The target is a bacterial putative C-factor: MQSLEEENVFTQFLINALGPLKIVKAFLPSLNTNAKLVFLTSKMGSVGDNNSGAYYGYRASKAALNAIAVSLARDLSPKGISVGIFHPGMVATQMTGGQGIPTIESARGLIERIESLNLNNSGKFFHQNGEELPW

The starting binder is a nanobody, numbered sequentially along its chain: QVQLQESGGGLVQAGGSLRLSCAASGSLSGFAAMGWYRQAPGKQRELVAVISEAFLLYADSVKGRFTISRDNAKNTVYLQMDSLRPEDTAVYYCNAIDYGDEPIEYWGQGTQVTVSS

Modelled complex:
């Protein structure tokens, strides 16, 4: 039981943080100026917003993704590349039992965030609804 | 070994829409990315859009008009292309990048998109 929990945490870091960084690194030679790079993170990765605890691996891995994304925002700014760090909202799905917002609402909010993304707001943490989130 | 199969290309009038699909067969990691490049006649291939579980990327030339999405259950990515312009005429290639010890890159055969004025 203990080893299965630790393996799950390691997998979450690989899937949510290290893997994405490695793949983005592979795309760097192909990135043109003024491209938009958008990370799909989670409010659960906010340390400042964590009142309920639990979800150690998921929370930690999304916080790690946030840190990676901020570093990329700084490093890619000279190429005119904007980096978005967006929480899509808690999306209602069969897996959530219908709890959360509709999928179409999340998609529309993300499109709005992507459209408004520029170098001046690059590297900031936003909800799909436009709210700036705490780290 | 992953194979990529594109579909949905064709001829469309300017201002119209097309939806490209790319189905991946085989096993990709949970952090792998899939996306689209395009190559117009006499031009270099250029990146269009990429999607993974953790990130999206859009080239400047297509932002606001193209939307990439993923169907996790079918291991398929889509490129919704709206407000098409003659400049979007190209062969569109599906691409996937994964990682073992080194980057592993896969390419589809390409699908033609032609936008008439």

All structures and all shifts in binding described here are computed predictions, with no measurement to confirm them.

What does Phe31→Val + Asn95→Asp do to the starting nanobody? The result is expected to be a much weaker binder. In the parent, meaning the best design so far, Phe31 of CDR1 lies against the target's Leu14, Ile15, Gly19 and Ile23, while Asn95 of CDR3 grazes the target's Phe27. The variant cannot be placed reliably on the target. A smaller hydrophobic side chain or a new charge beside an aromatic ring could each be responsible.

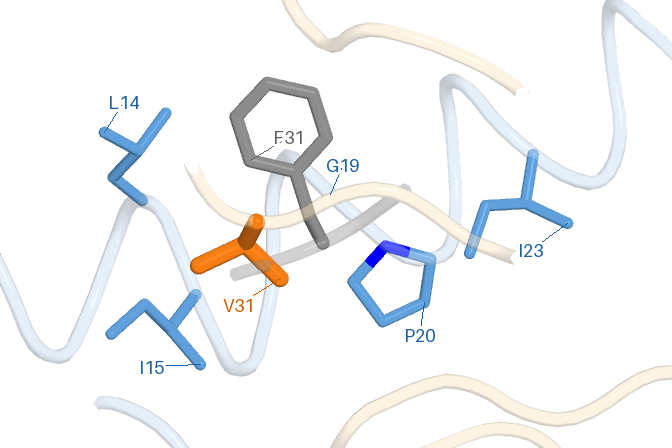
Phe31→Val is shown with the old side chain in gray, the new one in orange, and the target's Leu14, Ile15, Gly19, Pro20 and Ile23 in blue. Each close-up shows one of several predicted models, with close polar atoms joined by dashes; a bond that most other predictions lack is treated as absent in the text.

How does Glu53→Asp + Leu57→Ile, in CDR2, fare? The predicted effect is positive, and this design becomes the parent. Position 53 only brushes the target's Leu40 with either acid. Ile57 keeps leucine's contacts with the target's Leu31 and Leu37 and adds Phe27. Branching closer to the backbone may fill this hydrophobic patch better, although the two changes are not tested separately.

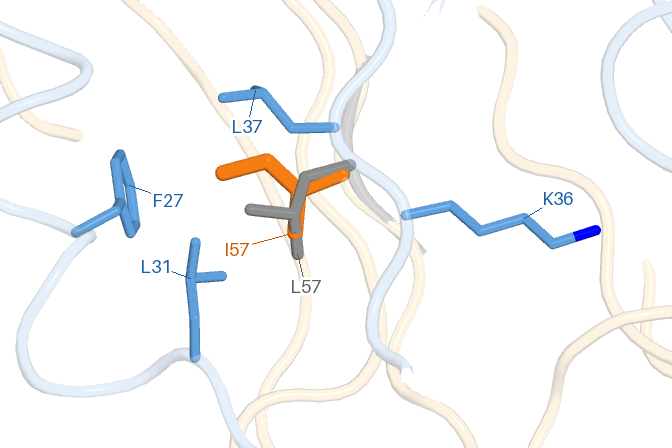
Leu57→Ile is shown with the target's Phe27, Leu31, Lys36 and Leu37.

What about Ala32→Ser in CDR1? Predicted binding falls sharply. Ala32 has no steady contact with the target, and serine only skims the target's Ile23. Elsewhere, the binder's Ile97 loses touch with the target's Ala26, so the added hydroxyl may disturb how the binder's loops sit together.

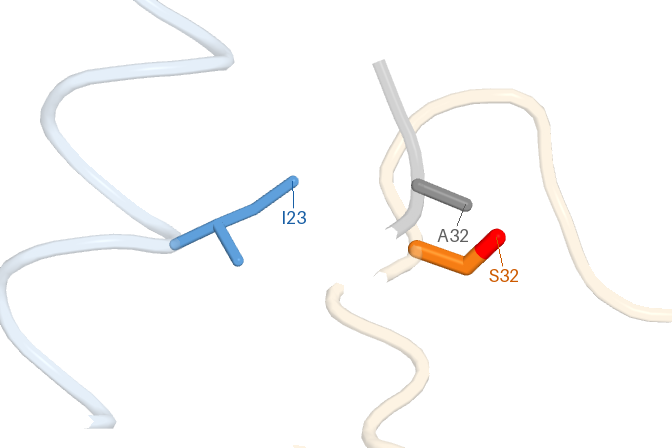
Ala32→Ser appears beside the target's Ile23.

Does Ile97→Leu, a swap of isomers in CDR3, make a difference? It does, and the predicted effect is strongly negative. Ile97 rests on the target's Ile23, Ala26 and Phe27. Leucine gives up Ala26, and the binder's Tyr37 loses its hydrogen bond to the target's Ser30. With size and greasiness nearly unchanged, the position of the branch is the likely cause.

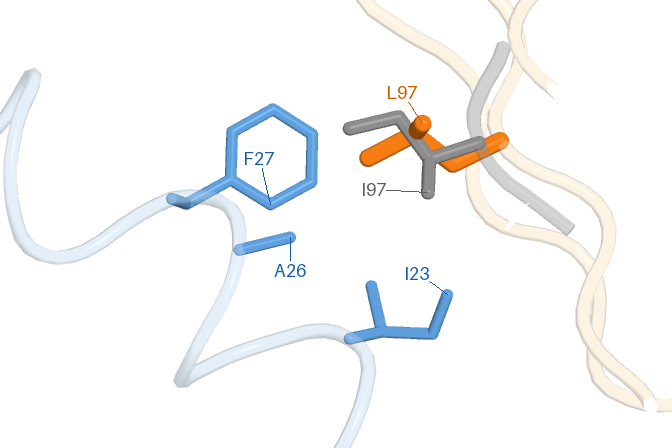
Ile97→Leu is drawn with the target's Ile23, Ala26 and Phe27.

What happens with Val50→Ile + Asp98→Glu? This design is expected to be a far weaker binder. In the parent, Val50 of CDR2 sits against the target's Phe27, and Asp98 of CDR3 just reaches the target's Ile23. Each change adds one carbon, and no dependable bound structure emerges. Crowding at that aromatic ring is plausible, but either change could be to blame.

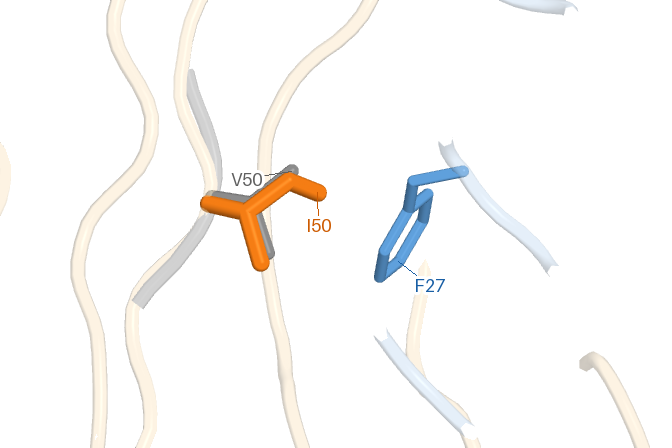
Val50→Ile appears next to the target's Phe27.

Where does Gly30→Trp in CDR1 lead? The predicted effect is heavily negative. Gly30 makes only glancing contact with the target's Ile15, and the variant finds no convincing position on the target. The loop may need glycine's backbone freedom, or it may lack room for so large a ring system.

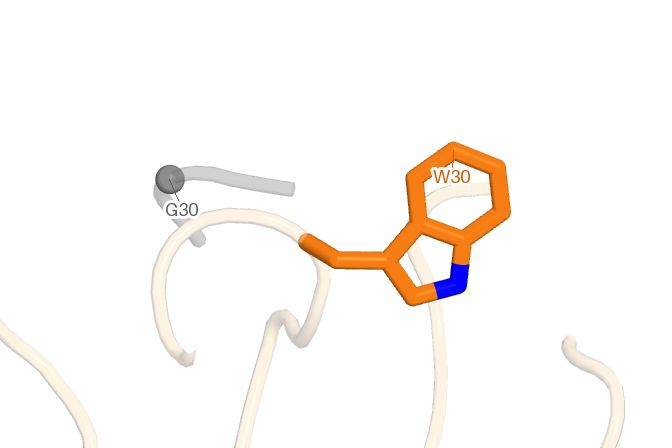
Gly30→Trp is shown with the variant laid onto the parent's pose and no target residue near enough to draw.

How does the parent respond to Tyr58→Phe + Tyr99→Arg? The variant is expected to be a weaker binder. In CDR2, Phe58 keeps tyrosine's backbone hydrogen bond to the target's Lys36 and its contact with Ile114. In CDR3, Tyr99 lies on the target's Lys22 and Ile23, whereas Arg99 holds no steady contact. The binder's Ala32 gains the target's Ile23, but its Phe31 and Leu56 lose some packing. Arginine is the likelier culprit, since it would bring a positive charge toward a lysine.

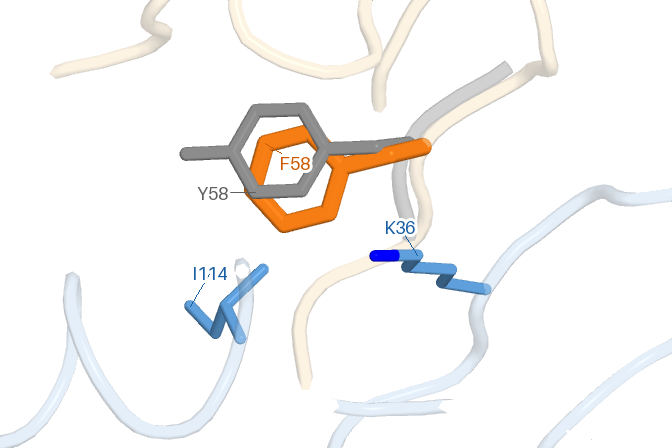
Tyr58→Phe is shown with the target's Lys36 and Ile114.

What comes of Phe31→Leu + Leu56→Ile? A much weaker binder is expected. The parent's Phe31 spans the target's Leu14, Ile15, Gly19, Pro20 and Ile23. Its Leu56, in CDR2, forms a backbone hydrogen bond with the target's Val38 and leans on Leu40. Both replacements remain hydrophobic, and with no trustworthy model of the complex, the contacts cannot explain the loss.

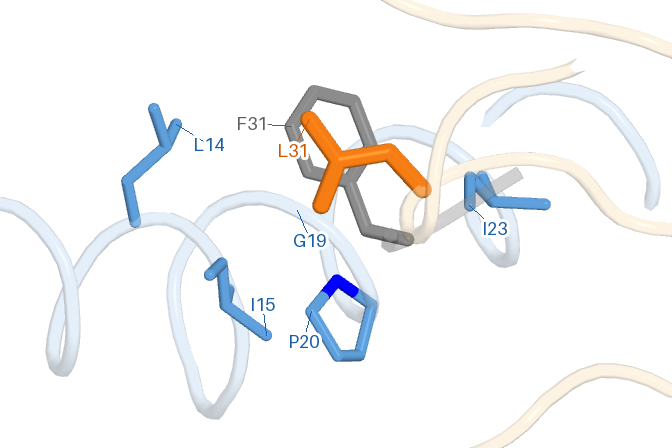
Phe31→Leu is drawn with the target's Leu14, Ile15, Gly19, Pro20 and Ile23.

What does Asp101→Gly do in CDR3? Its predicted effect is strongly negative. Asp101 has no lasting contact with the target, yet the variant no longer settles into a clear binding position. Direct contacts offer no explanation, though glycine might make the loop too flexible.

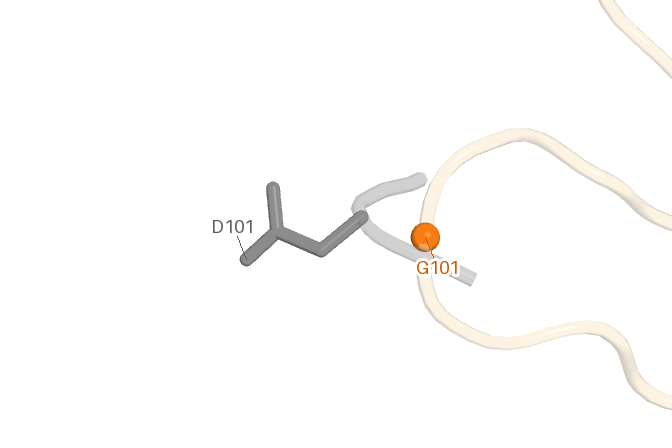
Asp101→Gly is shown with no target residue close enough to draw.

And Tyr99→Phe, which removes a single hydroxyl? This is expected to be a far weaker binder. Tyr99 covers the target's Lys22 and Ile23, while the phenylalanine version yields no reliable complex. An aromatic ring here may need a polar tip beside the lysine, but the parent shows no hydrogen bond from that hydroxyl to the target, so the cause is uncertain.

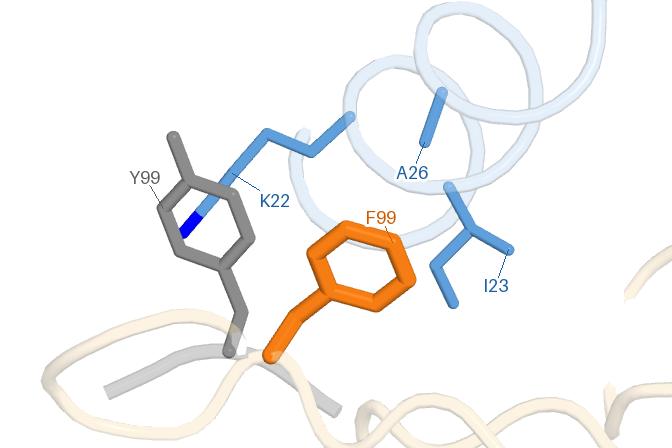
Tyr99→Phe appears with the target's Lys22, Ile23 and Ala26.

What follows from Ala54→Thr + Phe55→Val + Ile97→Val + Tyr99→Leu? The combination is expected to be a stronger binder, and all four changes pass into the new parent. In CDR2, Thr54 retains alanine's contact with the target's Pro20 and its backbone hydrogen bond to Leu40. Val55 still meets the target's Pro20, Ile23 and Phe39, but gives up Val24 and Leu37.

In CDR3, Val97 keeps only the target's Phe27, while Leu99 holds on to the target's Lys22 and Ile23 and adds a backbone hydrogen bond to that lysine. The binder's Ala33 picks up the target's Ile23, and the binder's Leu56 lets go of the target's Leu40. Smaller side chains at 55, 97 and 99 may let the loops seat more comfortably, and valine preserves the early branch that leucine lacks at 97. No single change can take the credit.

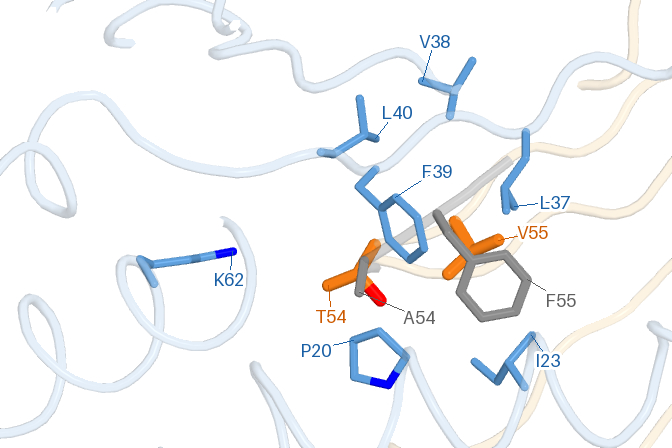
Phe55→Val and Ala54→Thr are shown with the target's Pro20, Ile23, Leu37, Val38, Phe39, Leu40 and Lys62.

How does Val50→Thr compare with this parent? The predicted effect is negative. Both residues touch the target's Phe27, and the binder's Leu56 even regains the target's Leu40. Threonine has nearly valine's shape but trades a methyl for a hydroxyl, which probably makes it a poorer neighbor for a nonpolar ring.

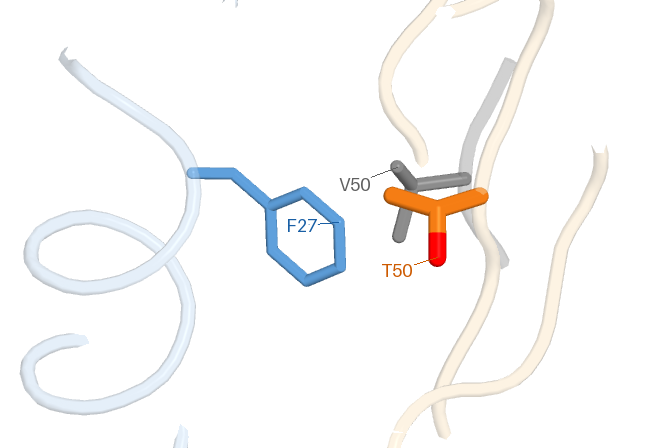
Val50→Thr is drawn beside the target's Phe27.

What about Val50→Phe + Thr54→Gly? Expected binding is much weaker. Phe50 still meets the target's Phe27, and Gly54 keeps the backbone bond to the target's Leu40 but loses Pro20. The binder's Leu47 and Ile57 also part from the target's Ser30 and Leu31, respectively. The bulky ring may wedge the surfaces apart while glycine removes useful packing, though this round cannot separate the two.

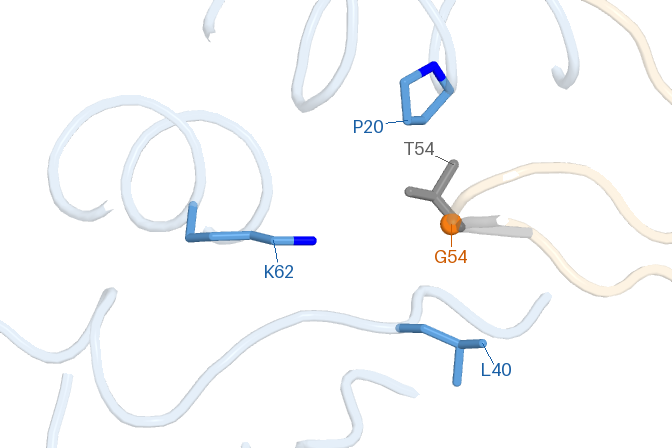
Thr54→Gly appears with the target's Pro20, Leu40 and Lys62.

What does reworking CDR2 with Asp53→Ile + Thr54→Met + Leu56→Ile + Tyr58→Val bring? The predicted effect is about neutral, so the parent stays. Ile53, like aspartate, only grazes the target's Leu40. Met54 extends past the target's Pro20 to Ile15 and Asn16, and Ile56 adds the target's Leu40 and Ile114, while Val58 loses the latter. The backbone hydrogen bonds from positions 54, 56 and 58 all survive, which suggests that this stretch depends more on its backbone than on particular side chains.

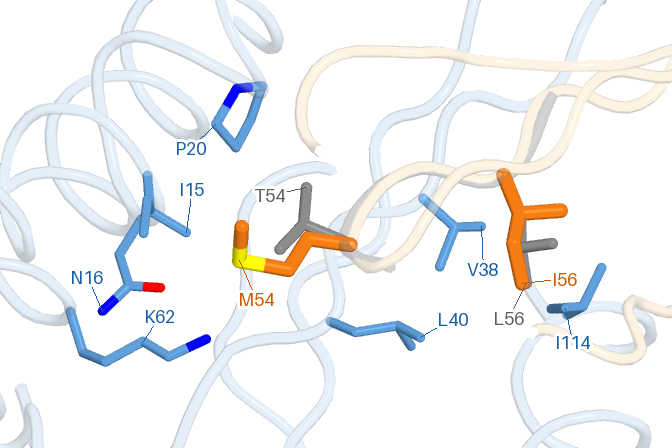
Thr54→Met and Leu56→Ile are shown with the target's Ile15, Asn16, Pro20, Val38, Leu40, Lys62 and Ile114.

What does Tyr58→Phe do alone? Predicted binding is essentially unchanged, and the parent keeps tyrosine. The backbone bond to the target's Lys36 and the contact with Ile114 both persist, although the binder's Lys63 no longer rests on that lysine. The hydroxyl seems dispensable, which supports the suspicion that Arg99 causes the loss in the earlier pairing.

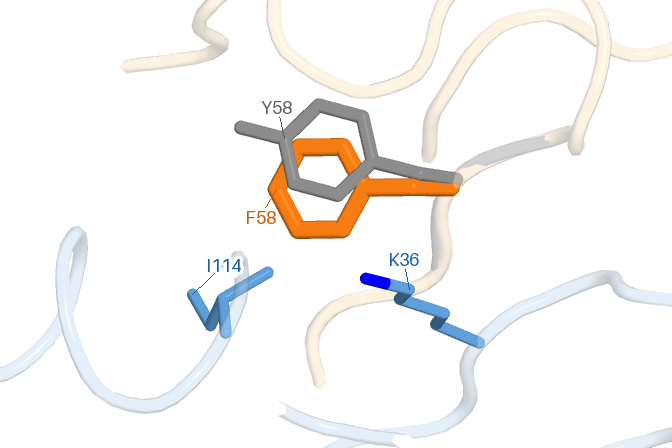
Tyr58→Phe is drawn with the target's Lys36 and Ile114.

And how does Phe31→Leu fare by itself? It is expected to give a stronger binder, which becomes the parent. Leucine keeps the target's Leu14 and Ile15 but drops Gly19, and the binder's Leu99 loses its backbone hydrogen bond to the target's Lys22. These losses do not explain the gain, though a compact side chain may sit more easily on this helix. The same change fares badly alongside Leu56→Ile in an earlier parent, so its value appears to depend on context.

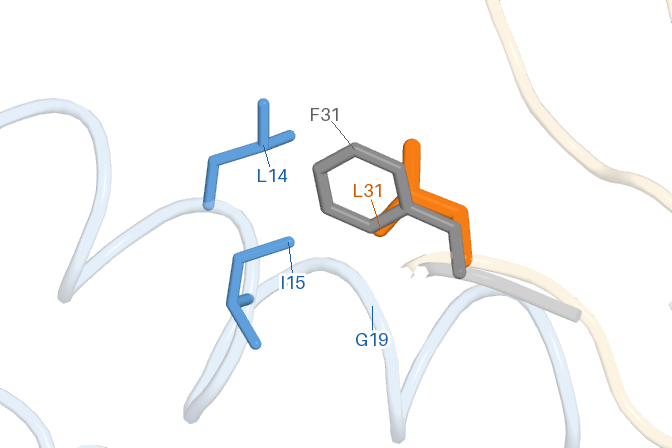
Phe31→Leu appears with the target's Leu14, Ile15 and Gly19.

What is the effect of Leu56→Pro? It is predicted to be strongly negative. Leu56 both touches the target's Val38 and hydrogen bonds with its backbone, whereas the proline variant has no credible bound arrangement. Proline lacks an amide hydrogen and restricts the backbone, so it probably breaks the pairing with the target's strand.

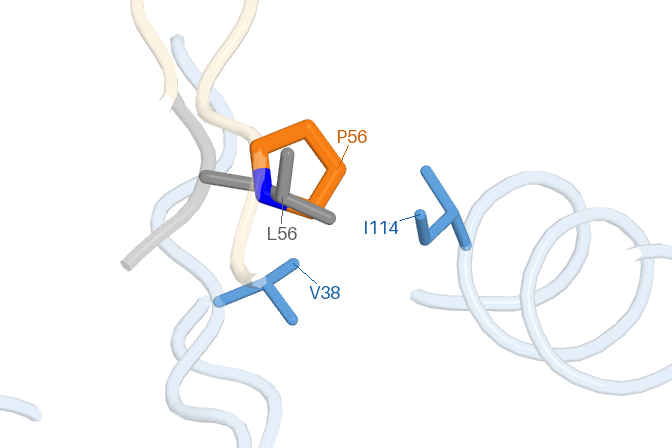
Leu56→Pro is shown with the variant laid onto the parent's pose, near the target's Val38 and Ile114.

The best design overall carries Phe31→Leu + Glu53→Asp + Ala54→Thr + Phe55→Val + Leu57→Ile + Ile97→Val + Tyr99→Leu. It is expected to be a much stronger binder than the starting nanobody, and its interface is modelled with confidence.

Its sequence is: QVQLQESGGGLVQAGGSLRLSCAASGSLSGLAAMGWYRQAPGKQRELVAVISDTVLIYADSVKGRFTISRDNAKNTVYLQMDSLRPEDTAVYYCNAVDLGDEPIEYWGQGTQVTVSS

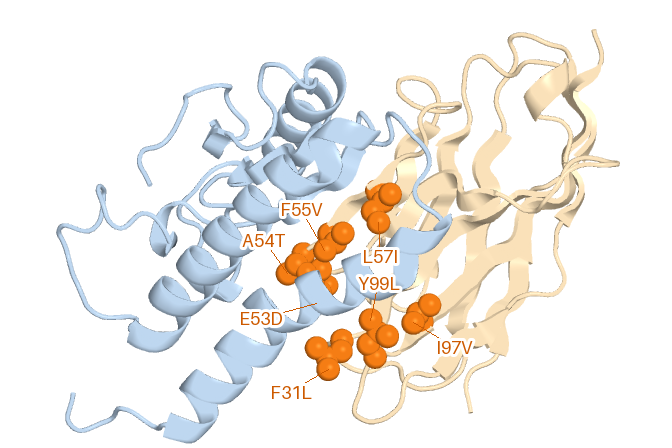
The whole final complex is shown with the target in pale blue, the binder in pale orange, and the side chains that differ from the start as orange spheres.

For this target, the predictions favor a binder that pairs with a strand and covers the hydrophobic helical surface beside it. Binder positions 54, 56 and 58 make backbone hydrogen bonds to the target's Leu40, Val38 and Lys36, respectively. They accept several side chains, but the designs with glycine at 54 or proline at 56 do poorly.

Around the target's Phe27, the favored residues are Val50, Ile57 and valine or isoleucine at 97, all nonpolar and branched near the backbone. The framework's Tyr37 and Leu47 complete this cluster, with Tyr37 also bonding to the target's Ser30. Modest aliphatic side chains serve further along: the binder's Leu31 on the target's Leu14 and Ile15, Val55 on the target's Pro20, Ile23 and Phe39, and Leu99 on the target's Lys22, Ile23 and Ala26.

The predictions argue against polarity at binder position 50, leucine at 97 and phenylalanine at 99, and less directly against extra bulk at 50 and arginine at 99. They also favor keeping the binder's Gly30, Ala32 and Asp101, which hardly contact the target but may help hold the loops in shape.